Target, a zinc- or iron-chelating domain-containing protein from Dyadobacter: MTDSEKNISDLCVSCGMCCDGTLFPYGFVRDENDRKIADELGLTTKEIDGKLFFNMPCPHFSGCCTVYDKSRPHTCSAYFCPPLKKYRRGEQAFEDAESQIRLFREHRDKLLNAASQFPELADLNFRALKSLLDKSGDDAAFVSKHRQLYLLLFIFRDIYDRYFTPAEKDKLVV

Starting design, a 72-residue minibinder: SLIEDALSRAKTLLRRAIRDGATERYVEDEERNAKLLKVEIIENGNGDMEALRQIKEVIRRFKELRERVRRQ

Folding the sequences together gives this model.
Amino acid sequence: MTDSEKNISDLCVSCGMCCDGTLFPYGFVRDENDRKIADELGLTTKEIDGKLFFNMPCPHFSGCCTVYDKSRPHTCSAYFCPPLKKYRRGEQAFEDAESQIRLFREHRDKLLNAASQFPELADLNFRALKSLLDKSGDDAAFVSKHRQLYLLLFIFRDIYDRYFTPAEKDKLVV
Amino acid sequence: SLIEDALSRAKTLLRRAIRDGATERYVEDEERNAKLLKVEIIENGNGDMEALRQIKEVIRRFKELRERVRRQ
């Protein structure tokens, strides 16, 4: 294992953003081998538009990925978030990628912490909270009551746009 | 700070919407975000009149852009 691979593994095993519903609502089940692995791990799957996925939050993430060193669906090892893609390409130091990821997680947590002051929102995971805020944007009374959450979400999106939006050159490849 | 970061973002989004174009829905959403920031500056901005002036200008510009997009 290279130093680069060790750095990424050390960060990702405990990061959780790809697995806990922060970045994605589900992970792709590409083929029969992935399906067998998902079944062995007890992952709940669903079909969307003829493609198979497993649900997130992943039940195996609990402060860390408890199956990180075991067979996992292909996407669990093949996906790298944009800060880590830049690091792997030599376009930034690992410390810069780590700082961007930490900043992103901190602002996610600020939003969740602020939501906890509203009992009806306190039990929502990040994706559910974000979805509710997005859907409620035309309800003026709701938006006014939750102004702090909408401002924190606004800043969260700034961090996403700066560091987690795919590079334009990557769009040309696909 | 939250206010400084949000003001910087609001100005950036306005510039992008003018430069690249935007849907009516997008402009409405960002005008709403700017209005929320204005309230935050008034209530928790410690009398920062420059921030207040800047966010008022951003809101005015989004209103103008929304009217332009509607005429299309």
């Amino acid at each position: 294992m290279t130093d680069s691979e060790k750095n990424i593994s050390d960060l990702c095993v405990s990061c959780g953003m790809c697995c806990d519903g922060t970045l994605f609502p589900y992970g792709f089940v590409r083929d029969e081998n992935d399906r067998k692995i998902a079944d062995e791990l007890g992952l709940t799957t669903k079909e969307i538009d003829g493609k198979l996925f497993f649900n997130m939050p992943c039940p195996h993430f609990s402060g860390c990925c408890t199956v990180y060193d075991k067979s996992r669906p292909h996407t669990c090892s093949a996906y790298f978030c944009p800060p880590l893609k830049k690091y792997r390409r030599g376009e930034q130091a690992f410390e810069d990628a780590e700082s961007q990821i930490r900043l992103f997680r901190e602002h996610r947590d600020k939003l969740l912490n602020a939501a906890s002051q509203f009992p009806e929102l306190a039990d929502l995971n990040f994706r559910a909270l974000k979805s509710l805020l997005d859907k409620s944007g035309d309800d003026a009374a709701f938006v006014s009551k939750h102004r702090q959450l909408y401002l924190l979400l606004f800043i969260f999106r700034d961090i996403y746009d700066r560091y987690f939006t795919p590079a334009e050159k990557d769009k040309l490849v696909v | 700070s939250l206010i400084e970061d949000a003001l910087s973002r609001a100005k950036t989004l306005l510039r992008r919407a003018i430069r690249d174009g935007a849907t009516e829905r997008y402009v409405e959403d960002e005008e709403r975000n700017a209005k929320l920031l204005k309230v935050e500056i008034i209530e928790n901005g410690n009398g920062d009149m420059e921030a207040l002036r800047q966010i008022k200008e951003v809101i005015r510009r989004f209103k103008e852009l929304r009217e332009r997009v509607r005429r299309q």

Every structure and binding effect described here is computed, and none is measured.

The site is a largely helical surface where target V143, Y150, L151, F154 and I155 form a hydrophobic patch, bordered by charged D138, R147, R157, D158 and R162. The binder faces it with helix 1, carrying L2, A6, R9 and L13, and helix 2, whose contacts run from R25 to E43. Each variant is compared with the working design, the best so far, which is initially the starting sequence.

## Variant 1

In which direction does D5E/R32E shift affinity for the target?

Prediction: Downward; affinity likely drops sharply. Binder D5 only grazes target I155, while binder R32 hydrogen-bonds to the backbone of target G137. Glutamate cannot donate that bond and may repel nearby target D138. However, the variant has no reliable bound structure, and the two substitutions cannot be judged separately.

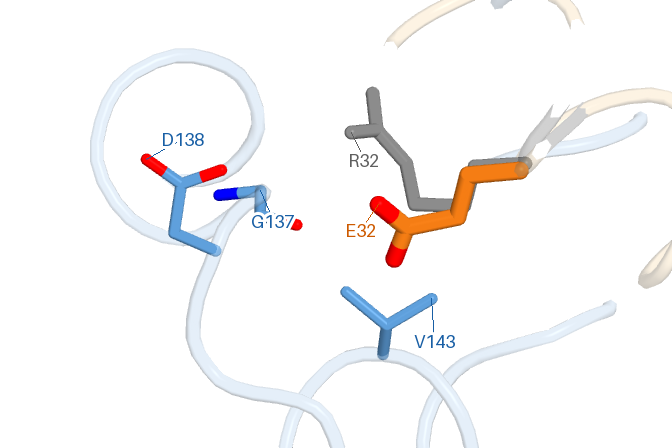
R32E overlaid on the earlier pose, with the old side chain gray, the new one orange, and target G137, D138 and V143 blue. Here and below, any dashes link polar atoms that lie close in one sampled model; only those that persist from model to model count as bonds in the text.

## Variant 2

How is D5N/L36V expected to bind relative to the working design?

Prediction: Binding is likely much impaired. Binder L36 rests against target V143, R147 and Y150, which the shorter valine may fail to reach. D5N also removes a charge near target I155. No dependable complex emerges to show which matters more.

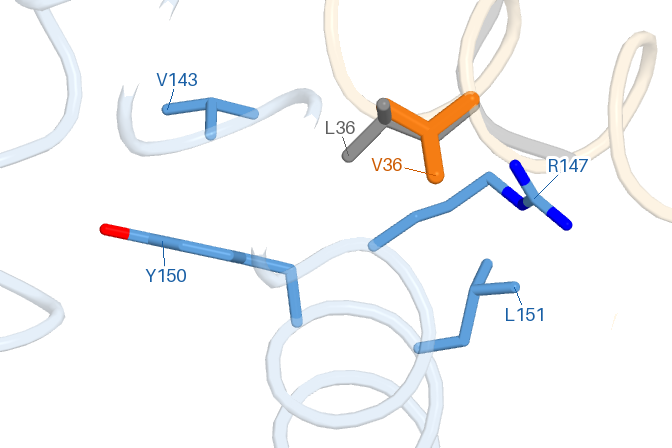
L36V on the earlier pose, with target V143, R147, Y150 and L151.

## Variant 3

Does L2V/E40K bring about stronger binding?

Prediction: No, modelled binding weakens greatly, and the binder's placement becomes uncertain. In the working design, L2 lies against target L151 and I155, and E40 forms a salt bridge with target R147. Valine shortens the hydrophobic reach and lysine brings a like charge toward the arginine, so either could contribute.

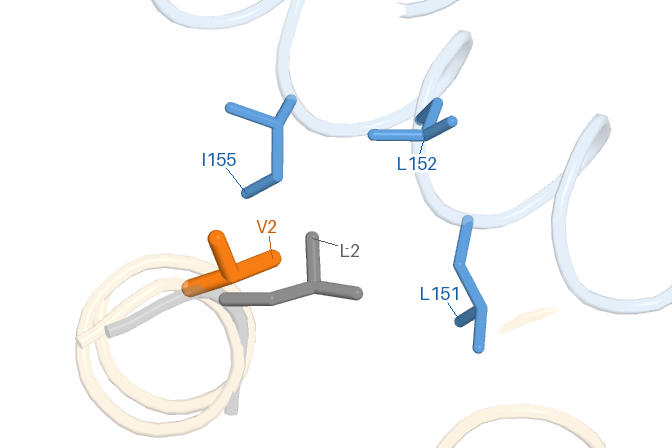
L2V on the earlier pose, with target L151, L152 and I155.

## Variant 4

True or false: does E43G make the design bind less tightly?

Prediction: True, it is expected to bind far less tightly, with no well-defined binding mode. Glycine removes the carboxylate that pairs binder E43 with target R147. Its flexibility may also destabilize helix 2, so the cost need not come from charge alone.

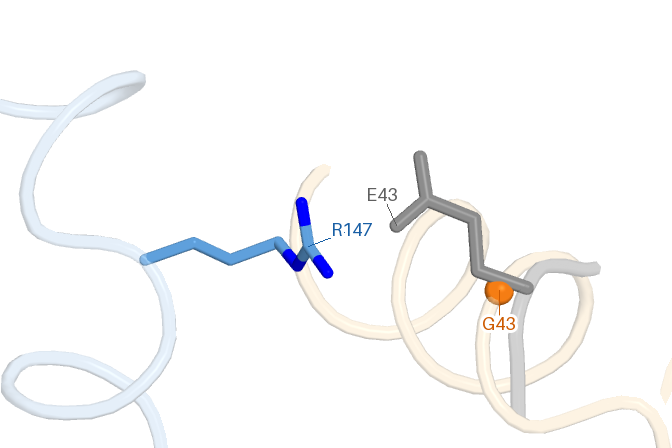
E43G on the earlier pose, with target R147.

## Variant 5

Would dropping D29Y from the panel mean missing a better binder?

Prediction: Yes, it likely binds better, and it becomes the working design. On helix 2, D29 sits close to another acid, target D138. Y29 instead hydrogen-bonds to target R157 and lies against R157 and V173, so relieved repulsion and added packing probably both help. Elsewhere, binder L2 gains target Q148 and L152, while binder R9 gains I155 but loses its links to R157, D161 and the F154 backbone.

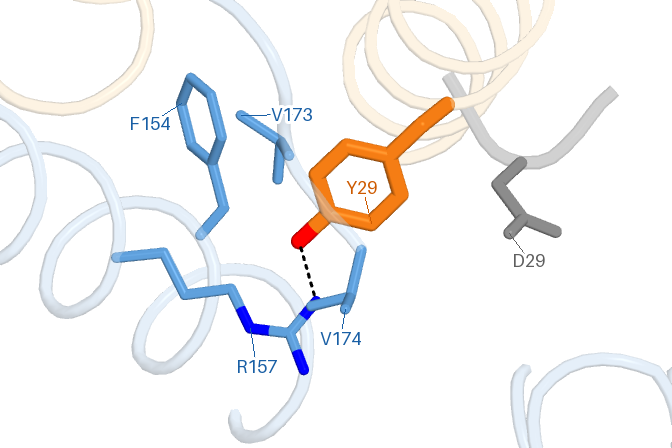
D29Y with target F154, R157, V173 and V174.

## Variant 6

Does R25L/L36K improve complementarity at the interface?

Prediction: No, computed binding worsens severely, leaving no trustworthy complex. Binder R25 only brushes target V173, whereas L36 nestles among target V143, R147, Y150 and L151. Burying a lysine there, beside an arginine, seems the likelier problem, though it is not tested alone.

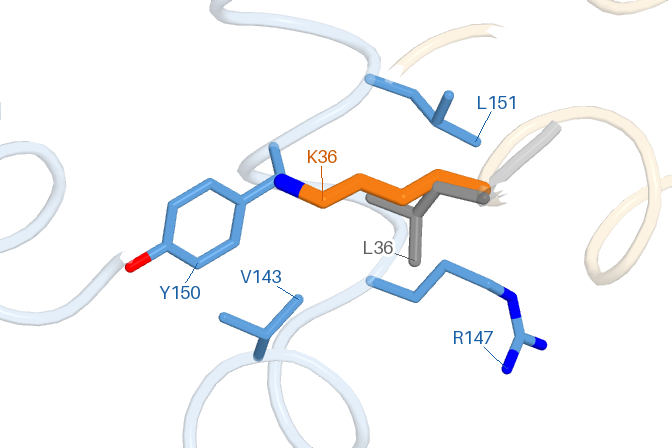
L36K on the earlier pose, with target V143, R147, Y150 and L151.

## Variant 7

Which way does D5E/N33Q move affinity?

Prediction: Downward; affinity likely falls a long way. Binder D5 contacts target I155, and N33 on helix 2 contacts target F154. Both substitutions keep the functional group and add a methylene. The extra length may crowd a close fit, but the modelled complex is too uncertain to confirm this.

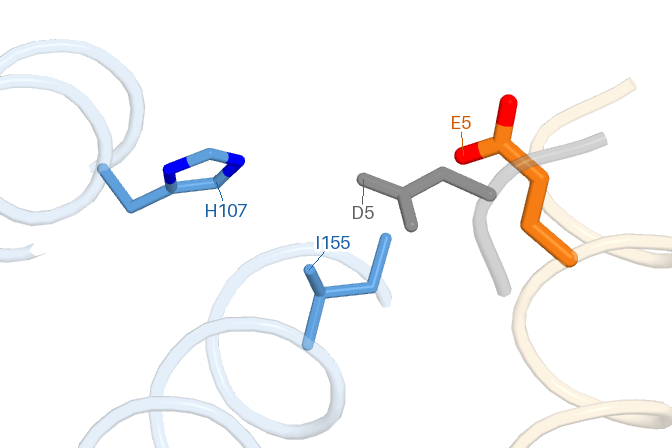
D5E with target H107 and I155.

## Variant 8

What is the expected binding outcome of D5E/Y26E?

Prediction: Binding is likely impaired relative to the working design. Binder E5 keeps contact with target I155 and adds a hydrogen bond to H107 and a salt bridge with K110. On helix 2, however, Y26 leans on target V173, while E26 finds no consistent partner, a loss that may outweigh those gains. Because E5 fits a defined complex here, N33Q is the stronger suspect in variant 7.

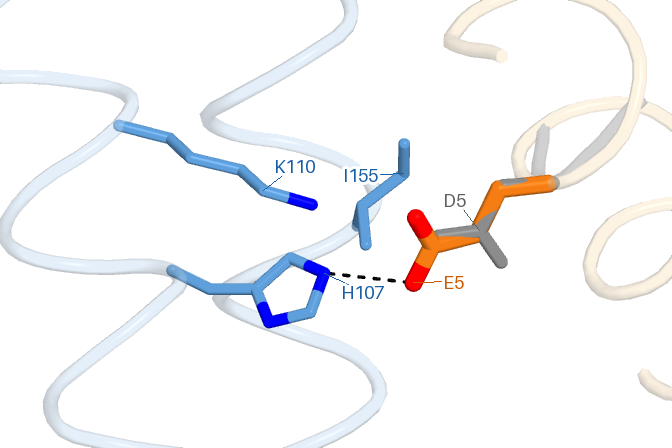
D5E with target H107, K110 and I155.

## Variant 9

Does L2Q/R32V bind more strongly than the working design?

Prediction: No, binding is expected to be much weaker, with no clear docking position. Glutamine puts a polar group where binder L2 meets target Q148, L151 and L152. Valine removes the salt bridge that binder R32 now makes with target D138. Either loss could matter.

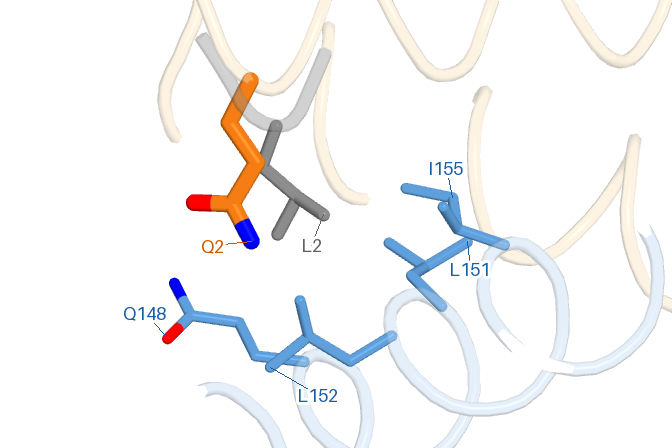
L2Q on the earlier pose, with target Q148, L151, L152 and I155.

## Variant 10

Is it true or false that R16E loosens binding?

Prediction: True, modelled binding is far looser, and no reliable complex forms. R16 on helix 1 sits near target R162, so reversing its charge might have turned repulsion into attraction. The contacts do not explain this result.

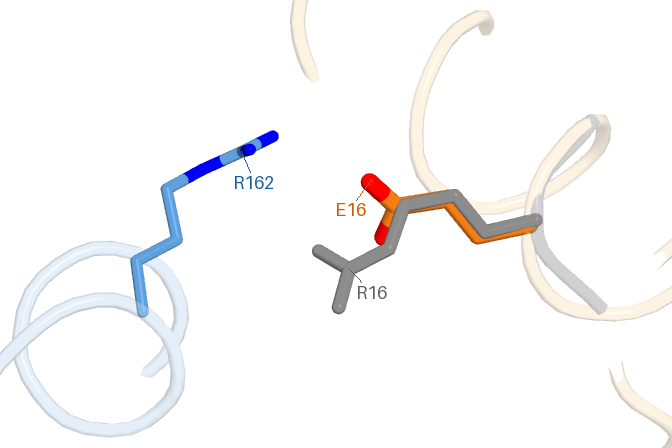
R16E on the earlier pose, with target R162.

## Variant 11

Would leaving out Y29F/E30Y mean overlooking a better binder?

Prediction: Yes, it is expected to bind better, and both substitutions join the working design. Binder F29 loses the hydrogen bond to target R157 but still rests against that residue, and it contacts V174 in place of V173. Binder Y30 settles against target F154, which E30 hardly reaches, while binder E40 loses its packing against target R147. The hydroxyl at position 29 thus appears dispensable, although neither substitution can take sole credit.

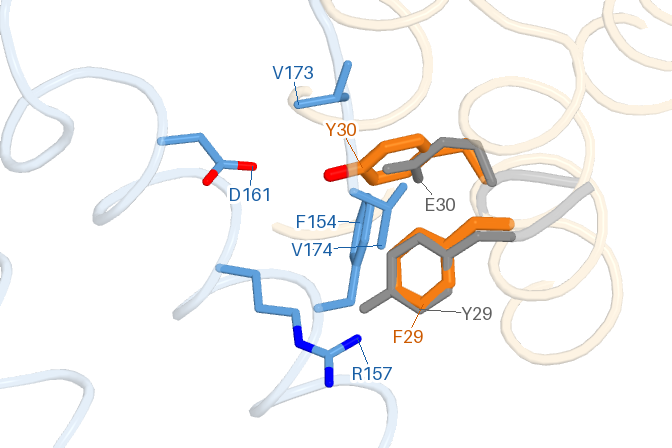
Y29F/E30Y with target F154, R157, D161, V173 and V174.

## Variant 12

Does E40Q give a better match to the target surface?

Prediction: No, computed binding is far worse, without a convincing bound arrangement. Binder E40 forms a salt bridge with target R147, hydrogen-bonds to Q148 and contacts L151. Glutamine is similar in size and can still hydrogen-bond, which suggests that the negative charge is what counts.

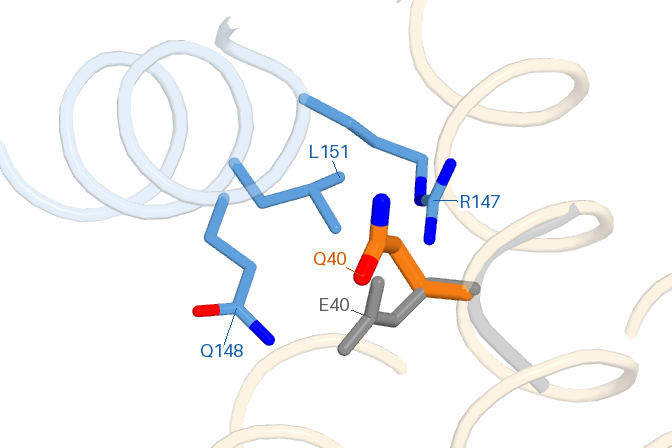
E40Q on the earlier pose, with target R147, Q148 and L151.

## Variant 13

In which direction does R16E/Y30L shift affinity?

Prediction: Upward; affinity likely rises, and both substitutions are carried forward. Where binder R16 faces a like charge, E16 forms salt bridges with target R162 and K171. Binder L30 only skims target F154, and F29 now meets that ring. Binder A6 and R9 lose contact with it, and R32 loses its bridge to target D138.

The new salt bridges plausibly help, yet R16E alone fares very poorly in variant 10. Its effect seems to depend on positions 29 and 30, and Y30L may contribute in its own right.

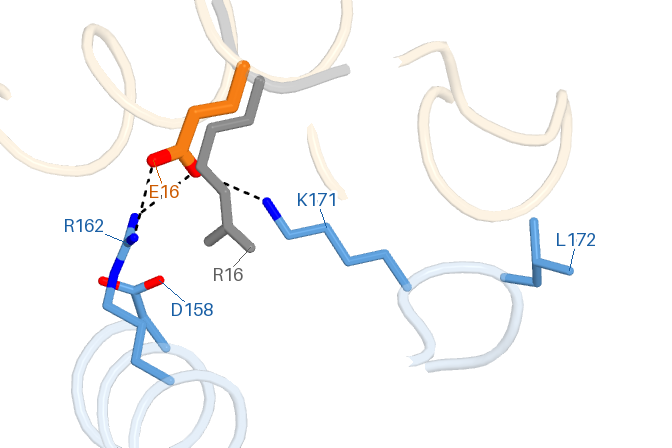
R16E with target D158, R162, K171 and L172.

## Variant 14

How should binding of L2Q/E16Q compare with that of the working design?

Prediction: It is likely greatly impaired, with no dependable placement. Neutral glutamine cannot keep the salt bridges from binder E16 to target R162 and K171. L2Q again makes the contact with target L151 and L152 more polar, so helix 1 may lose its hold at both ends.

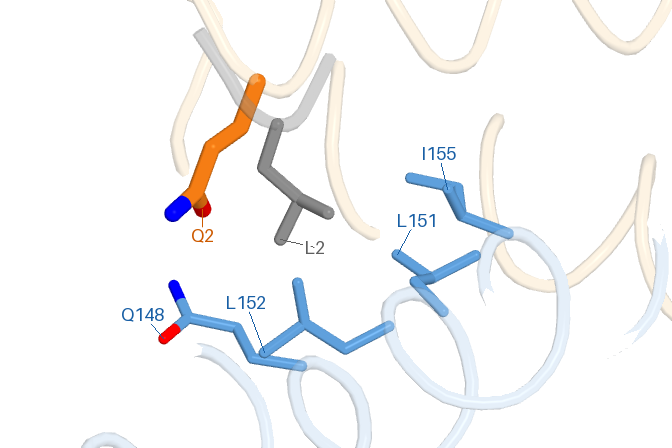
L2Q on the earlier pose, with target Q148, L151, L152 and I155.

## Variant 15

Does L2M/A6E strengthen binding?

Prediction: No, modelled binding weakens drastically, and the complex is poorly defined. Methionine keeps binder position 2 hydrophobic but changes its shape. Binder A6 sits against target I155, where a larger, charged glutamate is probably hard to accommodate. The pair does not separate these effects.

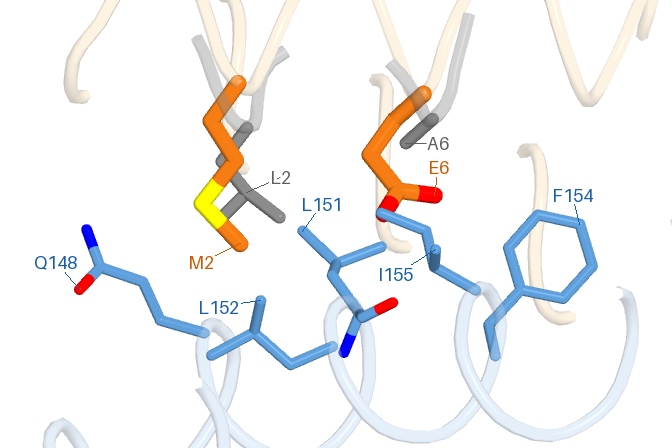
L2M/A6E on the earlier pose, with target Q148, L151, L152, F154 and I155.

## Variant 16

True or false: does L2S/L36V bind less tightly than the working design?

Prediction: True, it likely binds far less tightly, and no reliable structure results. Both binder leucines touch target L151, with L2 also reaching L152 and L36 reaching V143 and Y150. Shortening both probably strips hydrophobic packing from the two helices at once.

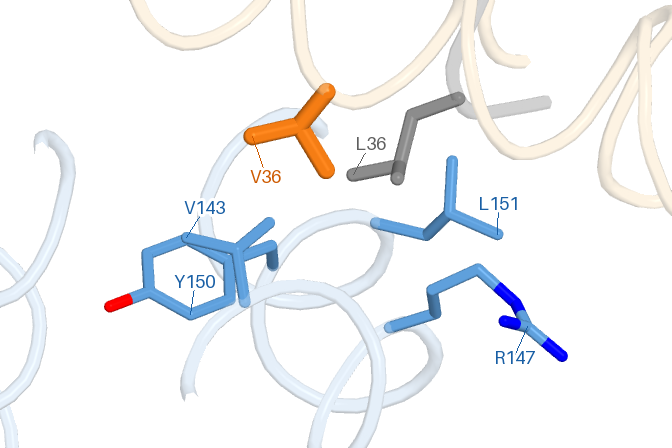
L36V with target V143, R147, Y150 and L151.

## The resulting design

Variant 13 is the best overall, with predicted binding far better than that of the starting design, from which it differs by R16E/D29F/E30L.

Final sequence: SLIEDALSRAKTLLREAIRDGATERYVEFLERNAKLLKVEIIENGNGDMEALRQIKEVIRRFKELRERVRRQ

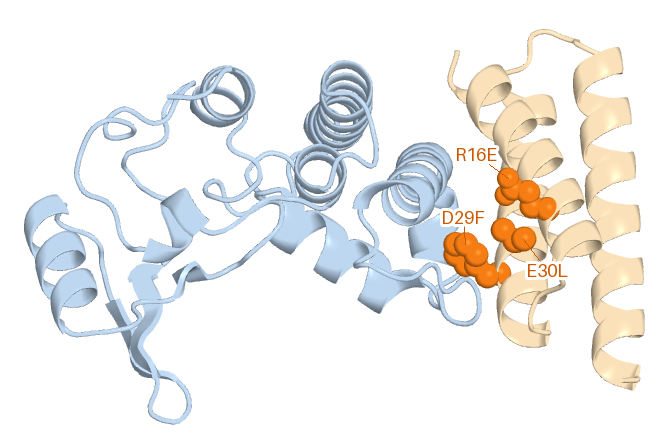
The final complex, with the target pale blue, the binder pale orange, and the R16E/D29F/E30L side chains as orange spheres.

## What this target wants

The predictions favor hydrophobic cover for the target patch from V143 to I155, supplied by binder leucines at positions 2 and 36 and a small alanine at 6. Binder L13 and N33 meet target F154, and binder L37 meets L151. Position 29 favors an aromatic ring over aspartate, with phenylalanine ending up against target F154 and V174.

Around that patch, they favor complementary charges. Binder E40 and E43 pair with target R147, and binder R9 with target D158. Binder E16 pairs with target R162 and K171, though it is favored only in the design that also has F29 and L30.

The clearest things to avoid are neutralizing binder E40 and placing glycine at 43. Paired substitutions also argue, less directly, against shorter or polar residues at 2 and 36, a large charged residue at 6, a longer side chain at 33, and replacing the ring at 26 with an acid.